The target is the ArnR1-like winged helix-turn-helix domain-containing protein from Nitrospira tepida.

Target sequence: MPLDQAGQIRMKLLRFLHDRNGLISEDETILIDSGVIRLEPYLRQLLAQGHIRRDEEARVYRLTETGRDELARLQQADDAAGDGE

Starting binder sequence: SYEEEFEKVLKRLKAEEIRKYYNFTKELFELFLKNRGEEDEEAREKAEKFLKLIEIRLEAAEAAEAA

In silico complex, binder last:
Amino acid sequence: MPLDQAGQIRMKLLRFLHDRNGLISEDETILIDSGVIRLEPYLRQLLAQGHIRRDEEARVYRLTETGRDELARLQQADDAAGDGE
Amino acid sequence: SYEEEFEKVLKRLKAEEIRKYYNFTKELFELFLKNRGEEDEEAREKAEKFLKLIEIRLEAAEAAEAA
């Protein structure tokens, strides 16, 4: 079953975090929160699900172990819907 | 202001990191506008303007690092 738009956005956020060594500085979220797409609800959802956590001392969002597992699952679902390879 | 804060954050980043933000943001806009934004010319214009701001800084950072 293909990912809906919300699932694709969550996958892209988790993947982006993964590609940045599992973290994004809170200050840097201004660079992706454009007013065209409100990312705040997606970040809150990932926080609530435990896929990312907020490190208040370091002021970063961090990808958790369950977040890495979720990214793998979403990527697999996306790959299956796309090419089937 | 929003724009001042935006530029401050970009100025602290190396070109490699700015490029990651540019690519990520471009992918998100393509996804969003493809599915619901084709009729929304205002959203498309806002998205292009937002990406242009990042692109200008990316090009400046790349030029500075190549020197």

All structures and binding effects described here are computed predictions, and none has been measured.

## Mutant 1: L31W and N35F

With L31W and N35F, predicted binding is weaker than for the starting design, which remains the incumbent. Binder Leu31, on helix 2, rests against target Gln5, Gln8 and Lys12. Tryptophan keeps these partners and adds Ile9, while Phe35, in a binder loop, settles on the target Gln5 that asparagine only grazed. However, binder Leu28 trades target Ile9 for Ile37, and other packing is lost, so the added bulk may displace its neighbors.

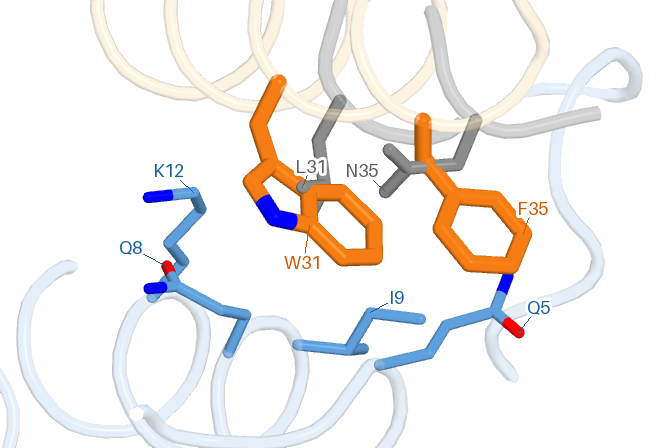
L31W and N35F beside target Gln5, Gln8, Ile9 and Lys12, with old side chains in gray, new ones in orange and target residues in blue. Each close-up shows one of several predicted models, with close polar atoms joined by dashes; the description keeps to bonds found in a majority of the models.

## Mutant 2: F24W and E27K

F24W and E27K, both on helix 2, are predicted to destabilize the complex. Binder Phe24 sits among target Lys12, Leu13, Phe16, Ile32 and Leu39. Tryptophan gains a hydrogen bond to the backbone of target Lys12 but loses Leu39. Binder Glu27 forms salt bridges with target Lys12 and Arg15, which a positively charged lysine cannot do. Either poorer fit or charge repulsion could be responsible.

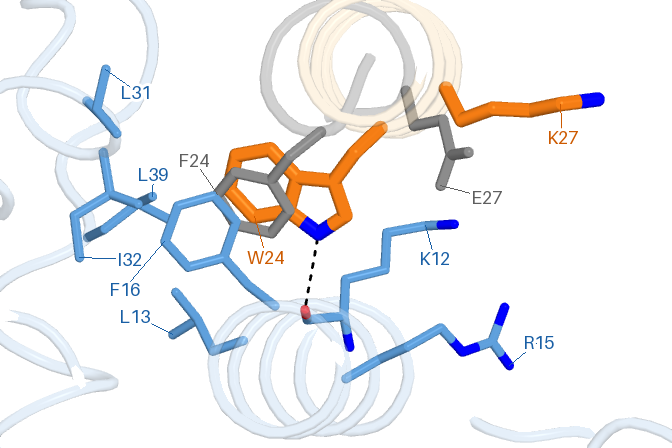
F24W and E27K with target Lys12, Leu13, Arg15, Phe16, Ile32 and Leu39.

## Mutant 3: E5S and K46F

Predicted affinity is about the same after E5S and K46F, and the incumbent stays. On helix 3, binder Phe46 lies against target Val36, which lysine only brushed. On helix 1, Ser5 gives up the glutamate's contact with target Ile30, as do binder Tyr2, Phe6 and Val9. Gains and losses may cancel, or these contacts may matter little.

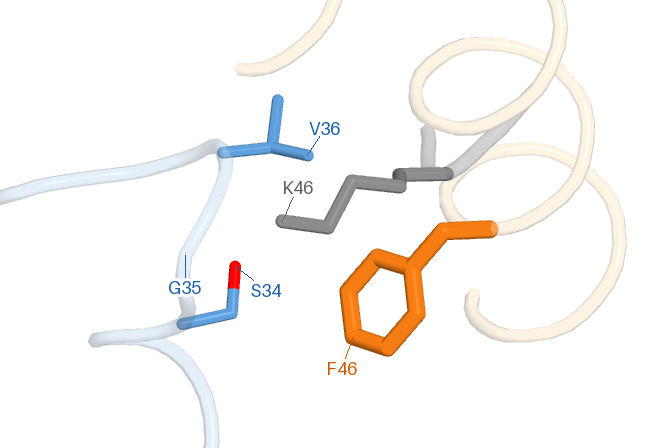
K46F next to target Ser34, Gly35 and Val36.

## Mutant 4: E27F and R36K

The modelled interaction gets weaker with E27F and R36K. Binder Phe27 can lean on target Lys12, but the glutamate's salt bridges to Lys12 and Arg15 are gone. Binder position 36, in a loop, makes no lasting target contact as arginine or lysine. The lost charge pairing is therefore the likelier cause.

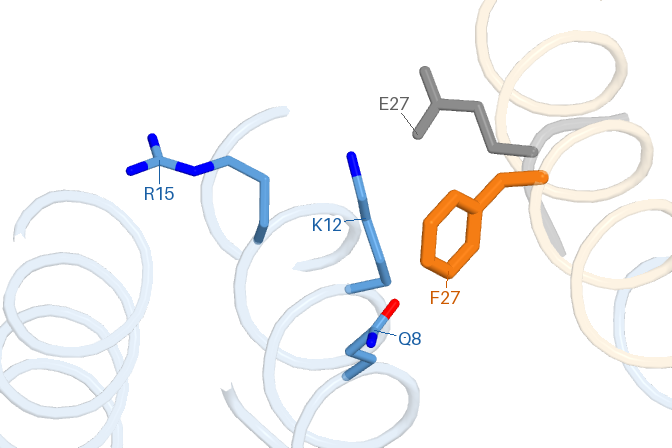
E27F near target Gln8, Lys12 and Arg15.

## Mutant 5: Y21Q and N35S

The mutant carrying Y21Q and N35S is a poorer predicted binder. Binder Tyr21, on helix 2, contacts target Phe16, Arg20, Glu28, Leu31 and Ile32, and hydrogen-bonds to Glu28. Glutamine retains only target Leu31, adding a hydrogen bond to its backbone. The salt bridge from binder Glu17 to target Arg20 also disappears. A new hydrogen bond from binder Ser35 to target Gln5 apparently cannot offset these losses.

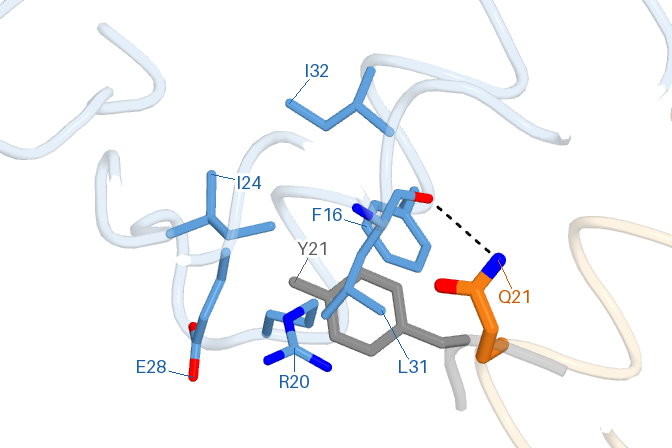
Y21Q among target Phe16, Arg20, Glu28, Leu31 and Ile32.

## Mutant 6: E17A and L28A

Predicted affinity decreases when E17A and L28A shorten two side chains on helix 2. Binder Ala17 cannot form the salt bridge with target Arg20. Binder Leu28 fits against target Ile9, Lys12 and Leu39, whereas alanine just brushes Ile37. Both the lost ion pair and the lost hydrophobic packing are plausible costs, and this mutant cannot separate them.

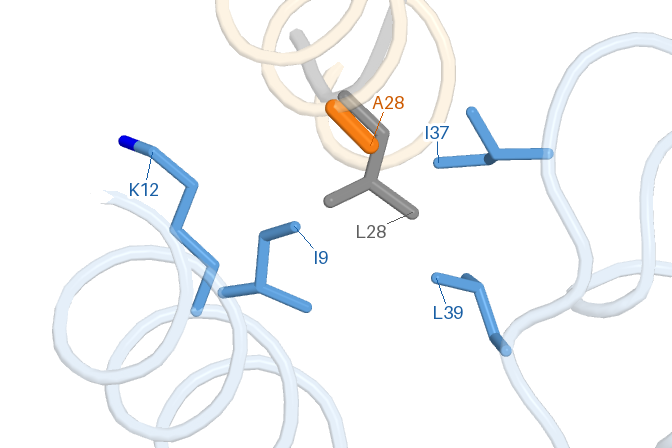
L28A with target Ile9, Lys12, Ile37 and Leu39.

## Mutant 7: Y21L and F32R

Combining Y21L with F32R makes predicted binding weaker. Of the tyrosine's partners, binder Leu21 keeps only target Ile32, and it has no polar group to offer Glu28. Binder Phe32, on helix 2, covers target Val36 and Ile37, while arginine instead hydrogen-bonds to the backbone of Val36. That bond is probably poor compensation for uncovering a hydrophobic patch.

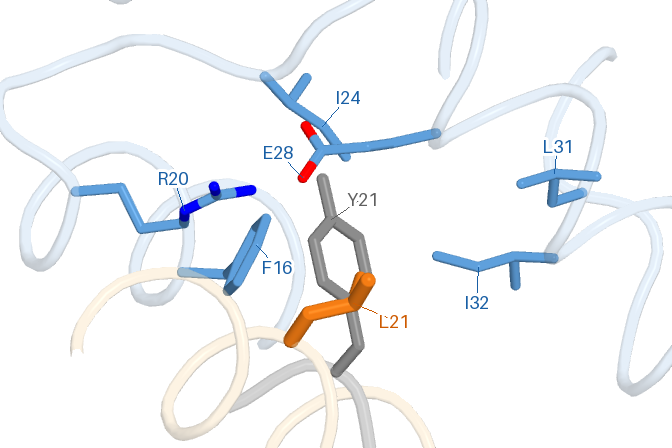
Y21L near target Phe16, Arg20, Glu28, Leu31 and Ile32.

## Mutant 8: F24Y and E27L

F24Y and E27L yield a much poorer predicted binder. The complex cannot be modelled reliably, so the new contacts are unknown. Chemically, binder Tyr24 would bring a hydroxyl toward target Leu13, Phe16, Ile32 and Leu39, which offer it no side-chain hydrogen bond. Binder Leu27 would also leave target Lys12 and Arg15 without their acidic partner.

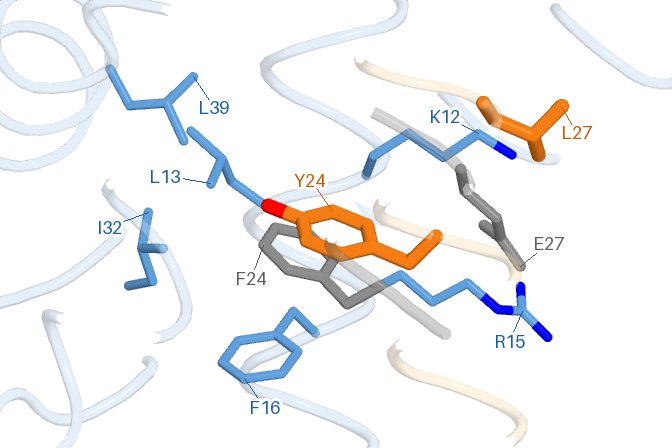
F24Y and E27L with target Lys12, Leu13, Arg15, Phe16, Ile32 and Leu39.

## Mutant 9: Y2F and E5W

The helix 1 changes Y2F and E5W are predicted to destabilize the complex. Both original side chains touch target Ile30. Binder Phe2 moves to target Leu31 and Ser34, and Trp5 spreads over target Asp27, Ile30 and Leu31. Meanwhile, binder Tyr21 loses target Arg20 and Glu28, including its hydrogen bond. The extra packing at this edge may come at the expense of more useful contacts.

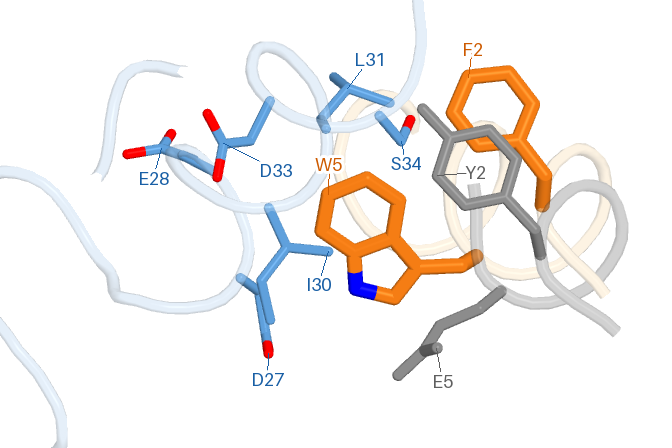
E5W and Y2F alongside target Asp27, Ile30, Leu31 and Ser34.

## Mutant 10: L28D and L31E

Predicted affinity decreases sharply with L28D and L31E. No dependable binding arrangement emerges. In the incumbent, these binder leucines cover target Gln5, Gln8, Ile9, Lys12 and Leu39. Although that lysine could pair with an acid, burying carboxylates against target Ile9 and Leu39 would likely cost far more than the pairing returns.

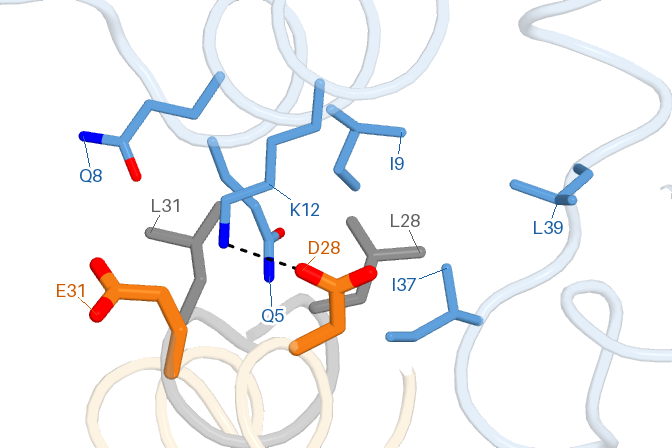
L28D and L31E with target Gln5, Gln8, Ile9, Lys12 and Leu39.

## Mutant 11: F24Y and E27F

For F24Y with E27F, the modelled interaction gets much weaker. Again the binder cannot be placed with confidence. Mutant 4 also carries E27F, yet fares less badly and keeps a defined interface. That comparison and mutant 8 suggest that the hydroxyl of binder Tyr24 is poorly tolerated near target Leu13, Phe16 and Leu39, although F24Y is never tested alone.

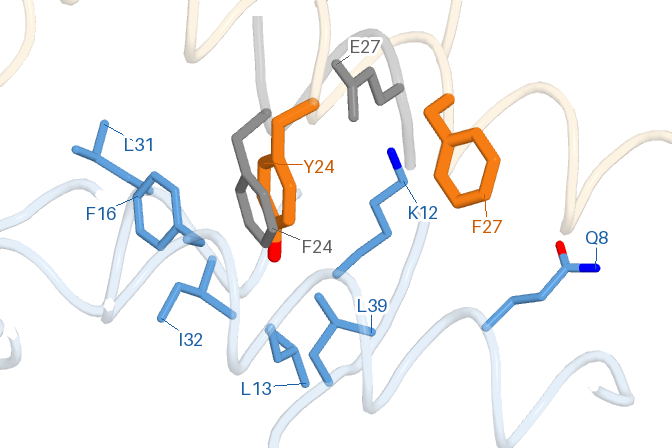
F24Y and E27F with target Lys12, Leu13, Phe16, Ile32 and Leu39.

## Mutant 12: F6W and L28F

F6W and L28F together are predicted to destabilize the complex severely. Binder Trp6, on helix 1, preserves the phenylalanine's packing on target Ile30 and Leu31 and adds a hydrogen bond to the Ile30 backbone. Binder Phe28 keeps target Ile9, Lys12 and Leu39 and gains Ile37. Binder Phe50 does lose target Leu31, but the contacts do not explain so large a drop.

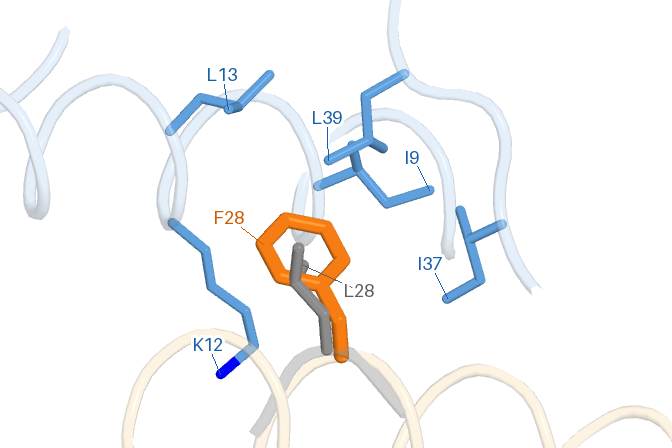
L28F among target Ile9, Lys12, Leu13, Ile37 and Leu39.

## Mutant 13: K20L and Y21K

Predicted binding is far weaker with K20L and Y21K. Binder position 20 only skims target Phe16, Asp19 and Arg20 with either side chain. Binder Lys21 hydrogen-bonds to the backbone of target Leu31 and Asp33, but abandons Phe16, Arg20, Glu28 and Ile32. The salt bridge from binder Arg12 to target Asp27 also breaks. A flexible, charged chain seems a poor substitute for the ring.

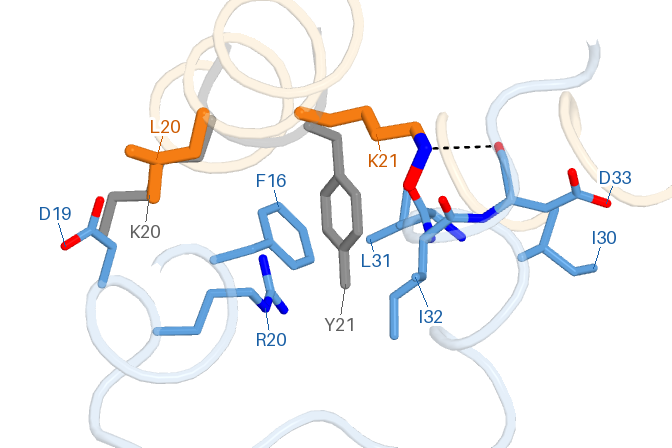
Y21K and K20L near target Phe16, Asp19, Arg20, Leu31, Ile32 and Asp33.

## Mutant 14: F6K and Y21H

With F6K and Y21H, predicted binding is stronger, and this mutant becomes the incumbent. Binder Lys6 still lies across target Ile30 and Leu31, and adds a hydrogen bond to the backbone of Asp33. Binder His21 releases target Arg20 and Ile32 but keeps packing on Phe16 and Leu31 and hydrogen-bonding to Glu28. Glutamine, leucine and lysine all lost both Phe16 and Glu28, which suggests that a polar ring suits this site. Neither change can be credited alone.

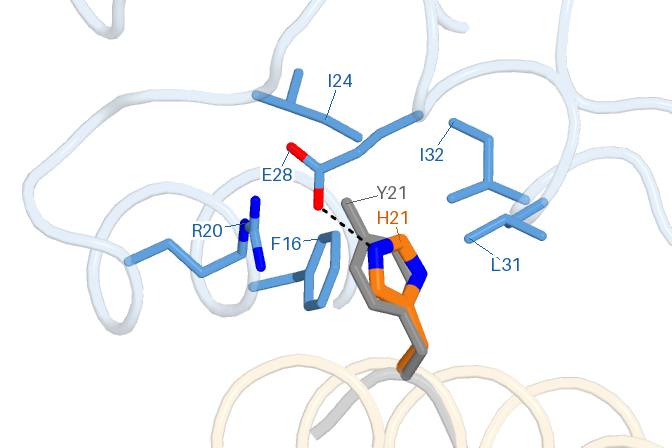
Y21H among target Phe16, Arg20, Glu28, Leu31 and Ile32.

## Mutant 15: E5Q and L28F

Adding E5Q and L28F to the new incumbent gives a much poorer predicted binder. Binder Gln5 rests on target Ile30, which glutamate now scarcely reaches. Binder Phe28 retains the leucine's contacts with target Ile9 and Leu39 and adds Ile37. The contacts again offer no explanation, but L28F is shared with mutant 12, so the ring may be too bulky or rigid here.

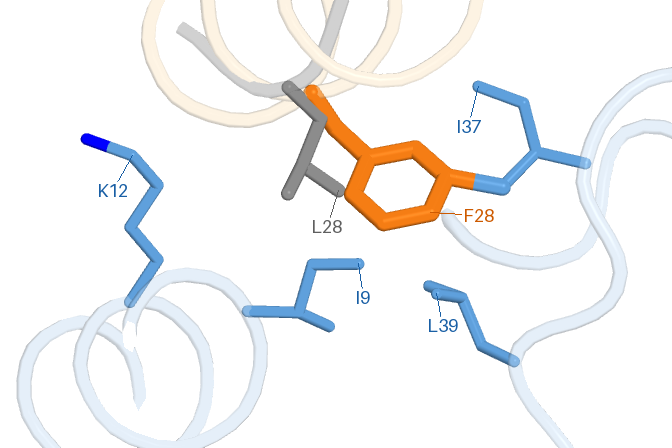
L28F with target Ile9, Lys12, Ile37 and Leu39.

## Mutant 16: R12Y and F24N

R12Y and F24N make the modelled interaction much weaker. The resulting structure is too uncertain to assign contacts. Tyrosine lacks the charge that pairs binder Arg12, on helix 1, with target Asp27. Asparagine is small and polar, and probably cannot fill the space binder Phe24 occupies among target Leu13, Phe16, Ile32 and Leu39.

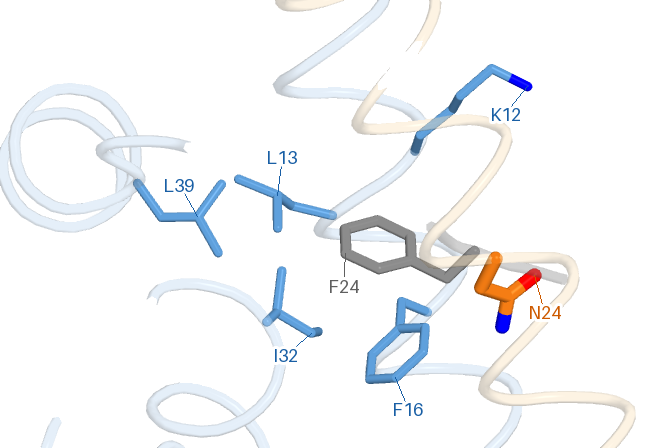
F24N with target Lys12, Leu13, Phe16, Ile32 and Leu39.

## Mutant 17: R12K and L28I

Predicted affinity increases with R12K and L28I, and both changes are carried forward. Binder Lys12 preserves the salt bridge to target Asp27. Binder Ile28 contacts target Lys12 and Ile37 in place of the leucine's Ile9 and Leu39. Elsewhere, binder Val9 regains target Ile30, and binder Glu17 and Lys20 pack against target Arg20. Retaining charge and size while altering shape may seat the helices better, though the contribution of each change is unresolved.

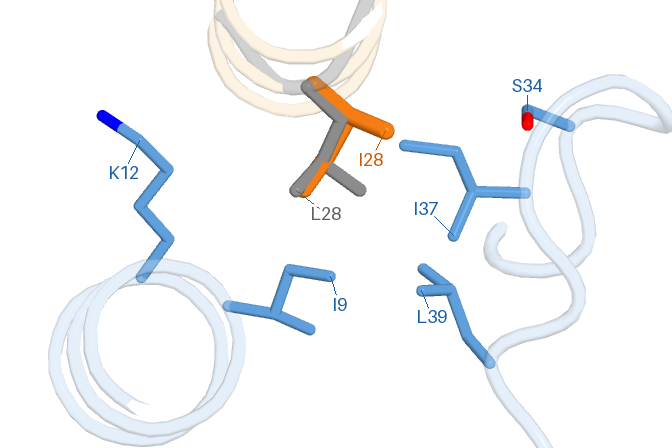
L28I near target Ile9, Lys12, Ile37 and Leu39.

## The resulting design

Mutant 17 is the best design overall. It carries F6K, R12K, Y21H and L28I, its interface is modelled with confidence, and its predicted binding is far stronger than that of the starting design.

Final binder sequence: SYEEEKEKVLKKLKAEEIRKHYNFTKEIFELFLKNRGEEDEEAREKAEKFLKLIEIRLEAAEAAEAA

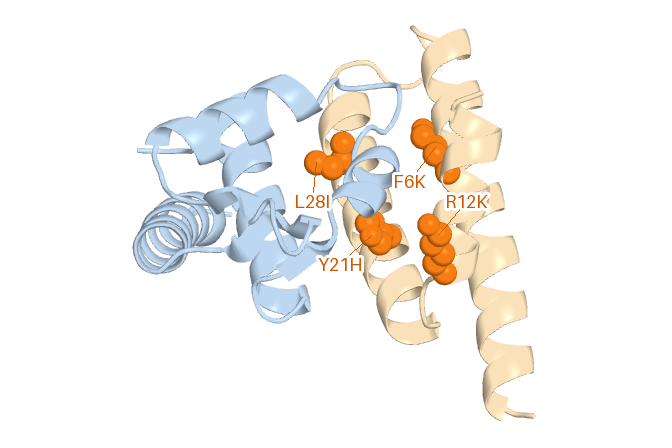
The final complex, with the target in pale blue, the binder in pale orange and the changed side chains as orange spheres.

## What the target wants

The predictions favor a hydrophobic face on binder helix 2. Phe24 fits among target Lys12, Leu13, Phe16, Ile32 and Leu39, and every mutant replacing it fares worse. Binder position 28 appears to need a medium aliphatic side chain, isoleucine or leucine. Binder Leu31 covers target Gln5, Gln8 and Ile9, while Phe29 and Phe32 cover the target loop around Val36. At binder position 21, the preference is for a ring that reaches target Phe16 and hydrogen-bonds to Glu28, as histidine and tyrosine do.

Around this core, the models favor complementary charges: binder Glu27 with target Lys12 and Arg15, binder Glu17 with target Arg20, and binder Lys12 with target Asp27. Helix 1 covers target Ile30 and Leu31, where binder Lys6 supplies both packing and a backbone hydrogen bond.

The predictions argue against larger or more polar residues at binder position 24, alanine or phenylalanine at 28, acids at 28 and 31, and removing the charge at 27. Extra contacts from bulkier side chains are no guarantee of stronger predicted binding.